# Mutating a minibinder against a mycobacterial exported protein

The target, an exported alanine and valine rich protein from Mycobacterium: MDNGTFIADVTVSSVAPCDPPPGFGYTREGTYKGFPGSTVDRADVTIRAIRVPNPYILATVFSFNGVTPNADAYKPRASDAPDALDNVLVNAPNGAIVRGGVYWDAYRDPVSNVVLLDKKTGYHLAQWNL

The starting 80-residue minibinder: GKKYRLQLIENNEGDLFKYIILSKDIESGKVVNFIVLYKDGSVDPSRRITEEIFEKIIEVMKKNGVDYKKYEEELREKIQ

Folding the sequences together gives this model.
């Protein structure tokens, strides 16, 4: 299955607060309660899936981190969102353009920019200043 | 928004290195990063590689249909 080459064109077009997606995991009766100003933030991500033999690669090898003006970084939180990136990729034929979301628990400051990085090393692979 | 080509290229034989990750800004053509995961699990941030590893990287890129020419020039500067 994962015998080779992943190639995709990736862009983030926006970040905005949203309602928590299904299965997001906060414990207070489907309501996120945190510090004043806390949000769930969602990145709107477009992927041109040129070659994607493993649709889970964006969760296992890479990370879309939400970065705040104070240089805090949130890792993506898994959920049952229908538009989670692995969900939209698992059914995408080669060459397809798909759109999905990456979600963060922005329990401190809201996300101001997005960094795509390699999970093993933390090296930056892409950045969107939004 | 900015658009990046993100690639992970596995070395199926697993000799010398396991895989390469690279990212490129599509509009400018500039390489953002080029990461090699070596066989022992290390990542060499020092930028120096042996000629043997360089040749294997180019071979693996060719086998996978990756446009290696811009990367070849940058990689050649890293040879010890």
């Amino acid at each position: 299955m994962d015998n080779g080459t992943f190639i995709a064109d990736v862009t983030v077009s926006s970040v905005a607060p949203c309602d928590p997606p299904p299965g997001f995991g906060y414990t207070r009766e489907g309501t996120y309660k945190g510090f004043p100003g806390s949000t769930v933030d969602r990145a709107d991500v477009t992927i041109r899936a040129i070659r994607v033999p493993n649709p889970y690669i964006l969760a296992t090898v890479f990370s879309f981190n939400g970065v705040t003006p104070n240089a805090d970084a949130y890792k993506p939180r898994a959920s049952d969102a229908p538009d989670a990136l692995d969900n939209v990729l698992v059914n995408a034929p080669n060459g397809a353009i798909v759109r999905g979301g990456v979600y963060w628990d922005a329990y401190r400051d809201p996300v101001s920019n997005v960094v795509l990085l390699d999970k093993k090393t933390g090296y930056h692979l892409a950045q969107w200043n939004l | 928004g900015k658009k990046y080509r993100l690639q992970l290229i596995e070395n199926n034989e697993g000799d010398l290195f396991k895989y390469i990750i690279l990212s490129k800004d599509i509009e400018s053509g500039k390489v953002v990063n080029f990461i090699v995961l070596y066989k022992d699990g290390s990542v060499d941030p020092s930028r120096r590689i042996t000629e043997e590893i360089f040749e294997k990287i180019i071979e693996v890129m060719k086998k996978n249909g990756v446009d290696y020419k811009k990367y070849e020039e940058e990689l050649r500067e890293k040879i010890q």

The binder's first strand pairs with the target's backbone at Gly4, Phe6, Ala8 and Val10. Its side chains meet a hydrophobic patch formed by target Phe6, Ile57, Val61, Phe62, Leu116 and Leu125, while the binder's second and third strands lie against the target's stretch from Asp118 to Leu125. All structures and binding effects here are predicted by computation, and none has been measured.

## S23A

This mutation is computed to be strongly unfavorable. Binder Ser23, on the second strand, rests against target Leu125 and hydrogen-bonds to its backbone. Alanine makes no lasting contact, and the binder docks differently, suggesting that the small hydroxyl helps set its position.

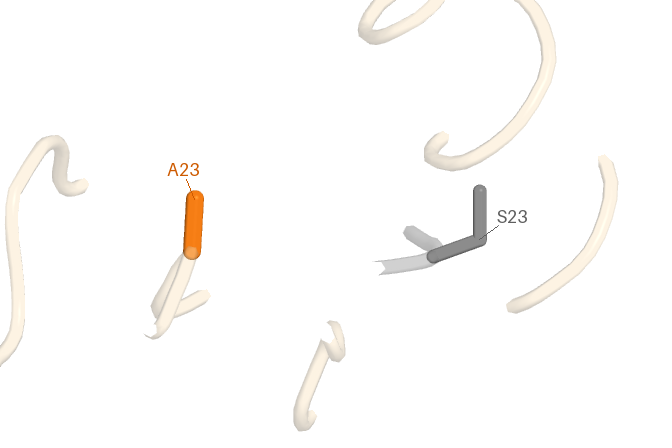
S23A with the old binder laid onto the new pose and no target residue close enough to draw; in all close-ups the old side chain is gray, the new one orange and target residues blue. Dashes in these pictures mark polar contacts in a single prediction; some don't hold up in repeat predictions, and the text doesn't count them.

## Y19F

The mutant is predicted to bind much more weakly. Binder Tyr19, also on the second strand, only grazes target Lys120. Phenylalanine loses even that, and the pose changes. So faint a contact does not explain the size of the effect.

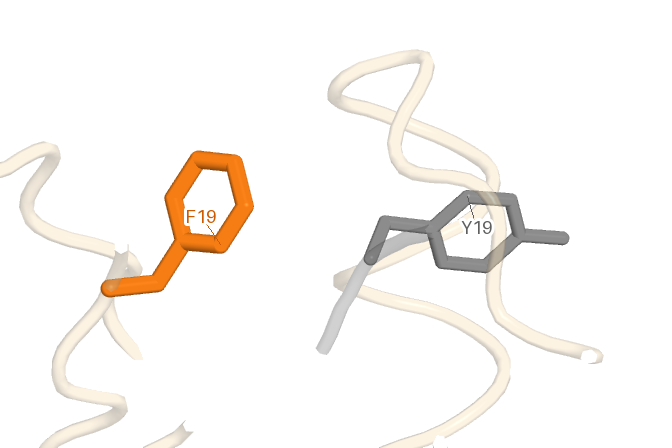
Y19F with the old binder laid onto the new pose; no target residue is near enough to draw.

## K3R, Y4F, L6I and E10K

Together these are computed to be very unfavorable, and no reliable complex emerges. In the parent sequence, Lys3 lies against target Asp9, Tyr4 hydrogen-bonds to the backbone of target Gln127, Leu6 enters the hydrophobic patch, and Glu10 sits by target Gly4. Removing the tyrosine hydroxyl or reshaping the leucine could each be costly, but the effects cannot be separated.

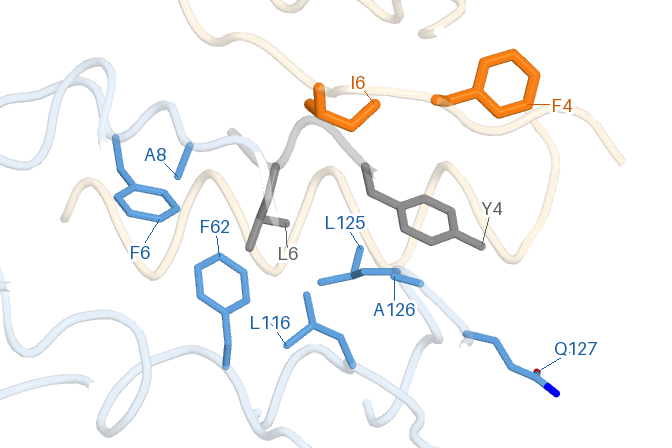
L6I and Y4F laid onto the parent's pose, with target Phe6, Phe62, Leu116, Leu125 and Gln127.

## Y4F, L8R, I9D and L37I

Predicted binding is far weaker, and the binder's placement is uncertain. Binder Leu8 normally contacts target Phe6, Ile57, Val61 and Phe62, a poor environment for arginine's charge. That is only one possible cause, since Tyr4 also loses its hydroxyl, the marginal Ile9 becomes acidic, and Leu37 changes shape beside target Lys120.

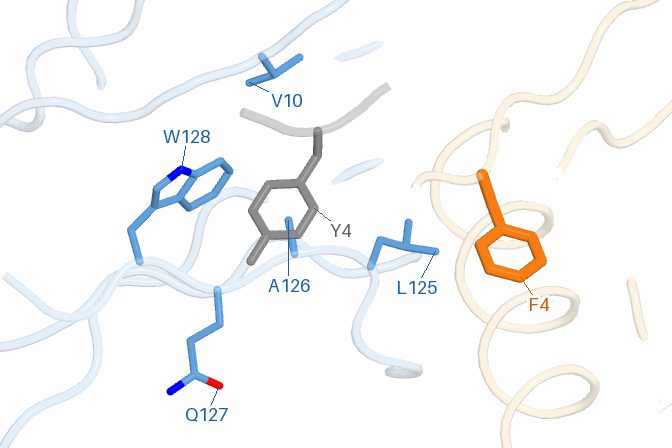
Y4F laid onto the parent's pose, with target Val10, Ala126, Gln127 and Trp128.

## L8K, I21A, S23A and I35T

This combination is computed to be unfavorable. Binder Lys8 keeps its backbone pairing and forms a salt bridge with target Asp118, but gives up Ile57, Val61 and Phe62. Binder Ala21 and Ala23 only brush target Leu125, and Thr35 lacks isoleucine's contacts with target Asp118 and Tyr123. The new charge pair apparently cannot repay the lost packing. Still, the penalty is smaller than for S23A alone, so these effects do not simply add.

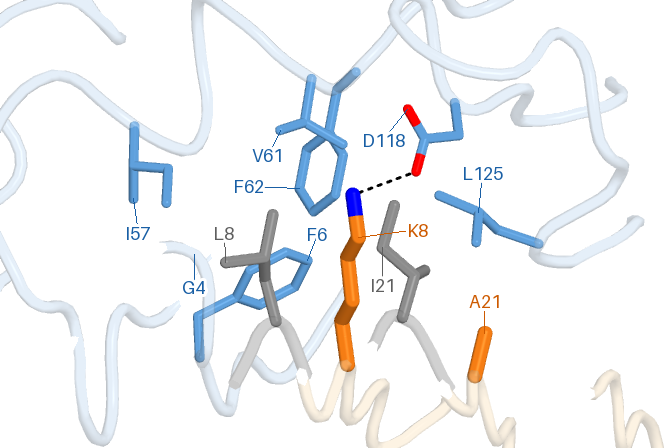
L8K and I21A, with target Phe6, Ile57, Val61, Phe62, Asp118 and Leu125.

## K2Q, R5W, N12M and I21R

The mutant is predicted to bind far more weakly, with no dependable pose. R5W removes the binder's salt bridge to target Asp9, and I21R puts a long, charged side chain where isoleucine meets target Phe62 and Leu125. These seem likelier causes than the changes at Lys2, which binds through its backbone, or the peripheral Asn12.

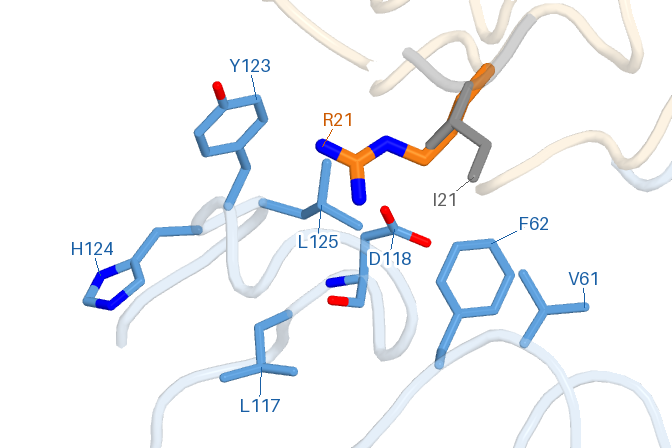
I21R laid onto the parent's pose, with target Phe62, Asp118, Tyr123 and Leu125.

## Q7L, L8M, I35T and N64K

This set is computed to be favorable, and the mutant becomes the parent sequence. Binder Leu7 gives target Ile7 a nonpolar neighbor in place of glutamine. Met8 keeps the strand pairing and still reaches target Ile57 and Val61, while Thr35 largely withdraws from the interface. On the binder's first helix, Lys64 exchanges a hydrogen bond to target Thr5 for a salt bridge with target Asp2. The leucine and lysine are plausible sources of the gain, though neither is tested alone.

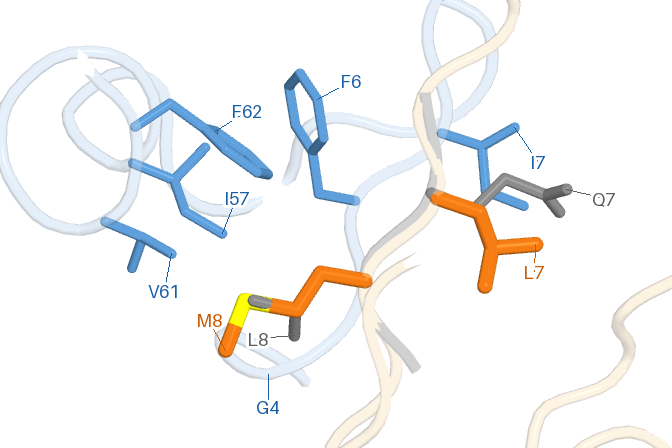
L8M and Q7L, with target Phe6, Ile7, Ile57, Val61 and Phe62.

## L6P, L7E, M8L and P45L

These mutations are computed to be highly unfavorable, leaving the pose unresolved. Proline has no amide hydrogen and fits strands poorly, so it probably disrupts the pairing of binder residue 6 with target Ala8. Glu7 also brings a charge beside target Ile7. M8L restores the starting residue, and P45L alters a loop contact with target Tyr123.

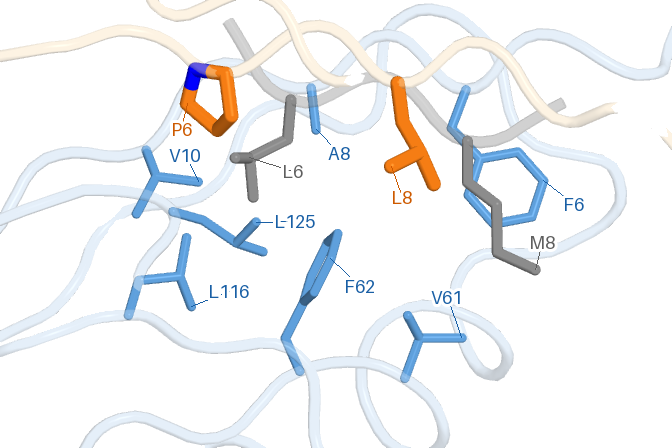
L6P and M8L, with target Phe6, Ala8, Val10, Val61 and Leu116.

## K2Y, Y4N, R5F and V43A

Much weaker binding is predicted, and the model settles on no clear complex. Binder residue 4 loses the ring that lies on target Ala126 and Trp128, and residue 5 loses the charge that pairs with target Asp9. Both may matter, although the changes at Lys2 and at Val43, which touches target Thr121, could contribute.

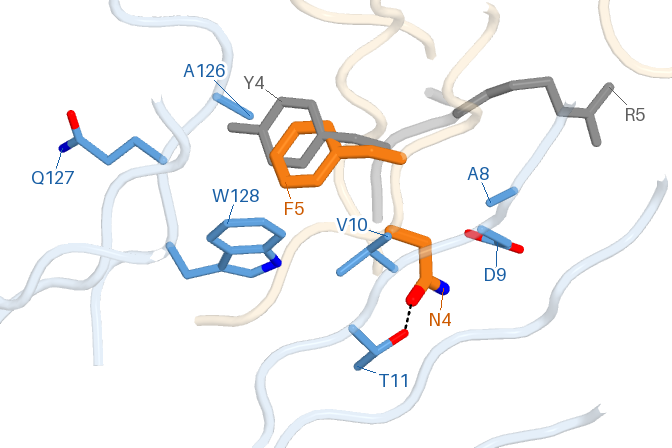
R5F and Y4N, with target Asp9, Val10, Ala126, Gln127 and Trp128.

## K2R, I9L, Y19F and N33L

Here the computed effect is strongly unfavorable. Binder Arg2 keeps the backbone hydrogen bond to target Trp128 but not to Thr11. Leu33 still touches target Leu125 but lacks asparagine's bond to the His124 backbone. Residues 9 and 19 stay marginal, yet Y19F was already costly alone and may account for much of the loss.

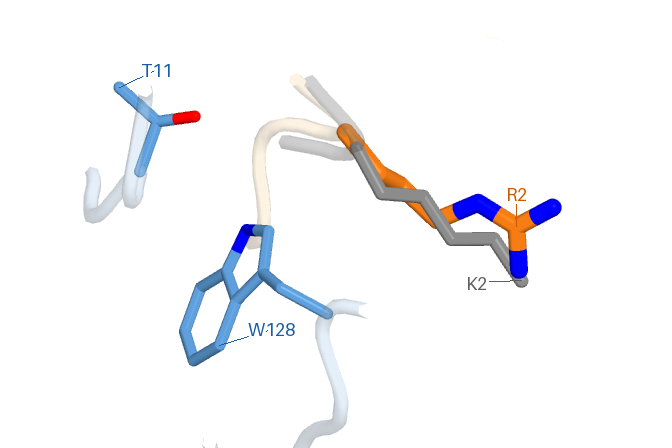
K2R, with target Thr11 and Trp128.

## R5L, L6Q, I9L and P45Y

The mutant is predicted to bind much more weakly and has no trustworthy pose. The salt bridge to target Asp9 is again removed, while Gln6 puts a polar amide where leucine meets target Phe6, Val10 and Leu116. Either could outweigh the changes at binder Ile9 and Pro45.

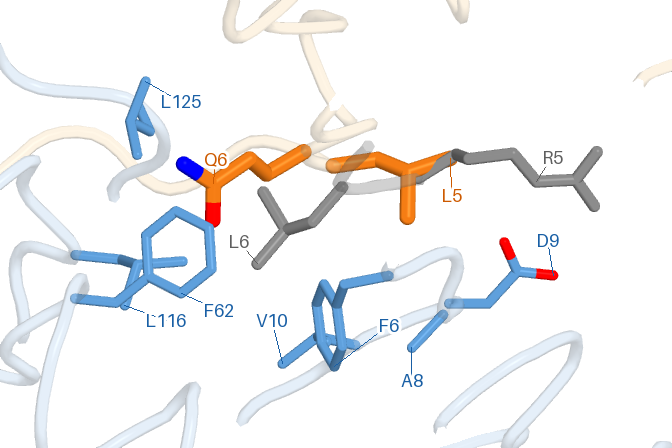
L6Q and R5L laid onto the parent's pose, with target Phe6, Asp9, Val10 and Leu116.

## L6P, N33E, P45V and K64N

This group is computed to be very unfavorable, with no convincing docking. Proline in the pairing strand is again a likely cause. The binder also gives up the Lys64 salt bridge to target Asp2, gains an acid beside target His124 and Leu125, and changes its loop next to target Tyr123.

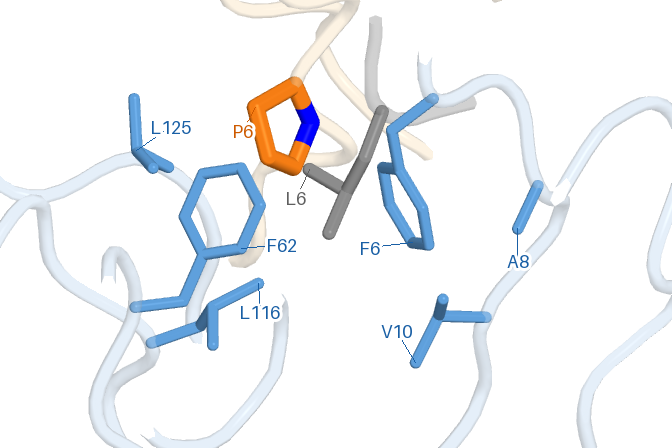
L6P laid onto the parent's pose, with target Phe6, Ala8, Val10 and Leu116.

## Y4A

On its own, this mutation is predicted to weaken binding. Binder Ala4 still pairs with target Val10 and touches Trp128, but loses the packing on Ala126 and the hydrogen bond to the Gln127 backbone. The tyrosine side chain therefore appears to add to the interface, although the strand can pair without it.

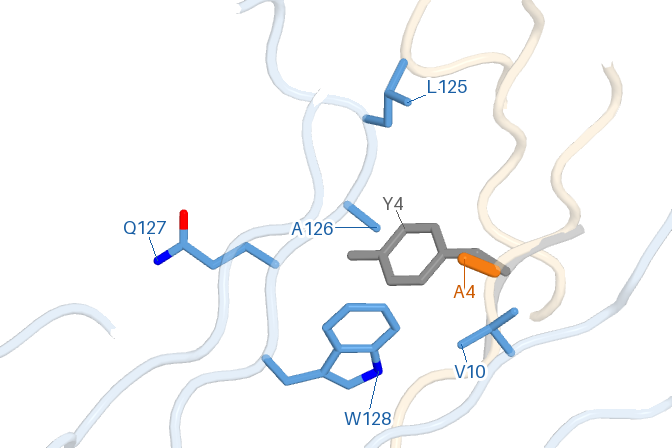
Y4A, with target Val10, Ala126, Gln127 and Trp128.

## Y4V, L6W, P45V and K64F

The combination is computed to be markedly unfavorable. Binder Trp6 spreads across the hydrophobic patch, reaching target Leu58, Val61 and Phe62, but broader contact need not mean a better fit. Meanwhile, Val4 lacks the hydrogen bond to target Gln127, and Phe64 trades the Asp2 salt bridge for contact with target Asn3. Val45 stays against target Tyr123. The lost polar interactions, crowding by tryptophan, or both could be responsible.

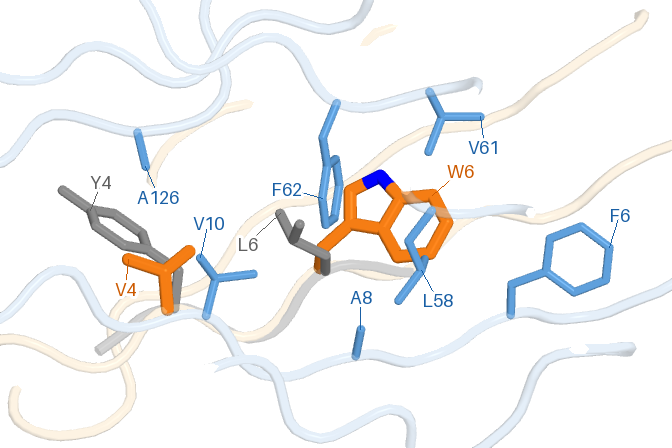
L6W and Y4V, with target Phe6, Val10, Leu58, Val61, Phe62 and Ala126.

## E10A

This mutant is predicted to bind more tightly and becomes the parent sequence. Like glutamate, binder Ala10 pairs with and rests against target Gly4. Elsewhere, binder Leu6 regains target Phe62 and Leu125 while leaving Val10. In the starting model, Glu10 lay near target Asp2, so relief of charge repulsion is possible, but that proximity is not seen in the immediate parent.

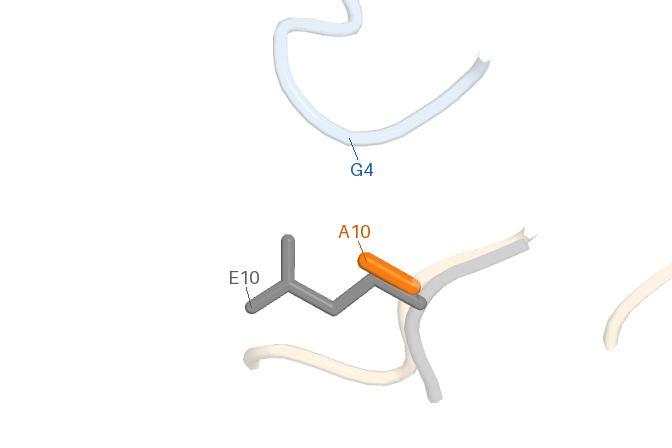
E10A, with target Gly4.

## V66Q

The computed effect is large and unfavorable. Binder Val66, in a loop, lies against target Ile7, whereas glutamine contacts Thr5 instead. Binder Leu6 also loses target Leu125, and Ala10 no longer rests on Gly4. A small nonpolar side chain here seems to help seat the neighboring strand.

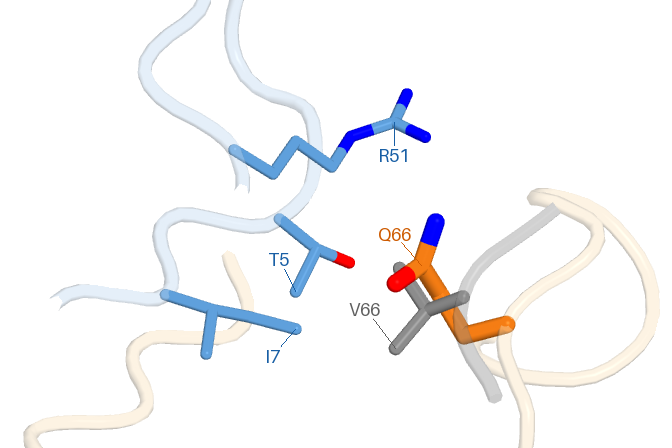
V66Q, with target Thr5, Ile7 and Arg51.

## The resulting design

The best design carries Q7L, L8M, E10A, I35T and N64K: GKKYRLLMIANNEGDLFKYIILSKDIESGKVVNFTVLYKDGSVDPSRRITEEIFEKIIEVMKKKGVDYKKYEEELREKIQ

It is predicted to bind much more tightly than the starting sequence, and its interface is modelled with confidence.

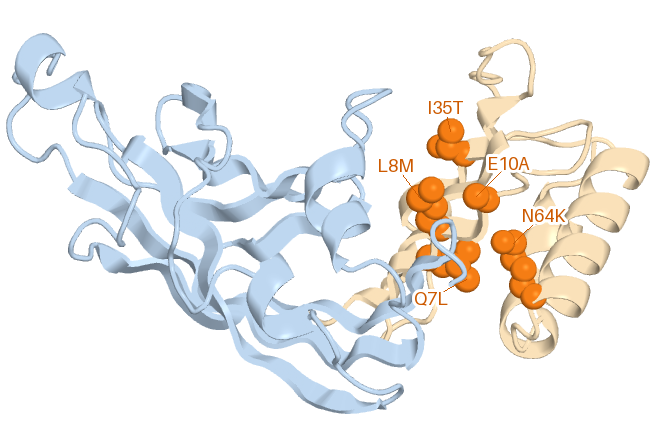
The whole final complex, with the target pale blue, the binder pale orange and the side chains that differ from the start as orange spheres.

## What this target wants from a binder

The predictions favor an unbroken strand whose residues 4, 6, 8 and 10 pair with target Val10, Ala8, Phe6 and Gly4. On that strand, single mutations support tyrosine over alanine at 4, where it reaches target Ala126 and Gln127, and alanine over glutamate at 10. Around it, they support Ser23 against the target's Leu125 backbone, Val66 against target Ile7 and, for unclear reasons, Tyr19.

Evidence from combined mutations is less certain. It points to medium-sized nonpolar side chains at binder positions 6, 8 and 21 for the hydrophobic patch, and leucine at 7 beside target Ile7. Positive charges at 5 and 64 complement target Asp9 and Asp2.

The predictions argue against proline in the pairing strand, polar or charged groups facing the hydrophobic patch, and added bulk simply to gain contact. Even removing a single hydroxyl, as at binder positions 19 and 23, can change the modelled pose.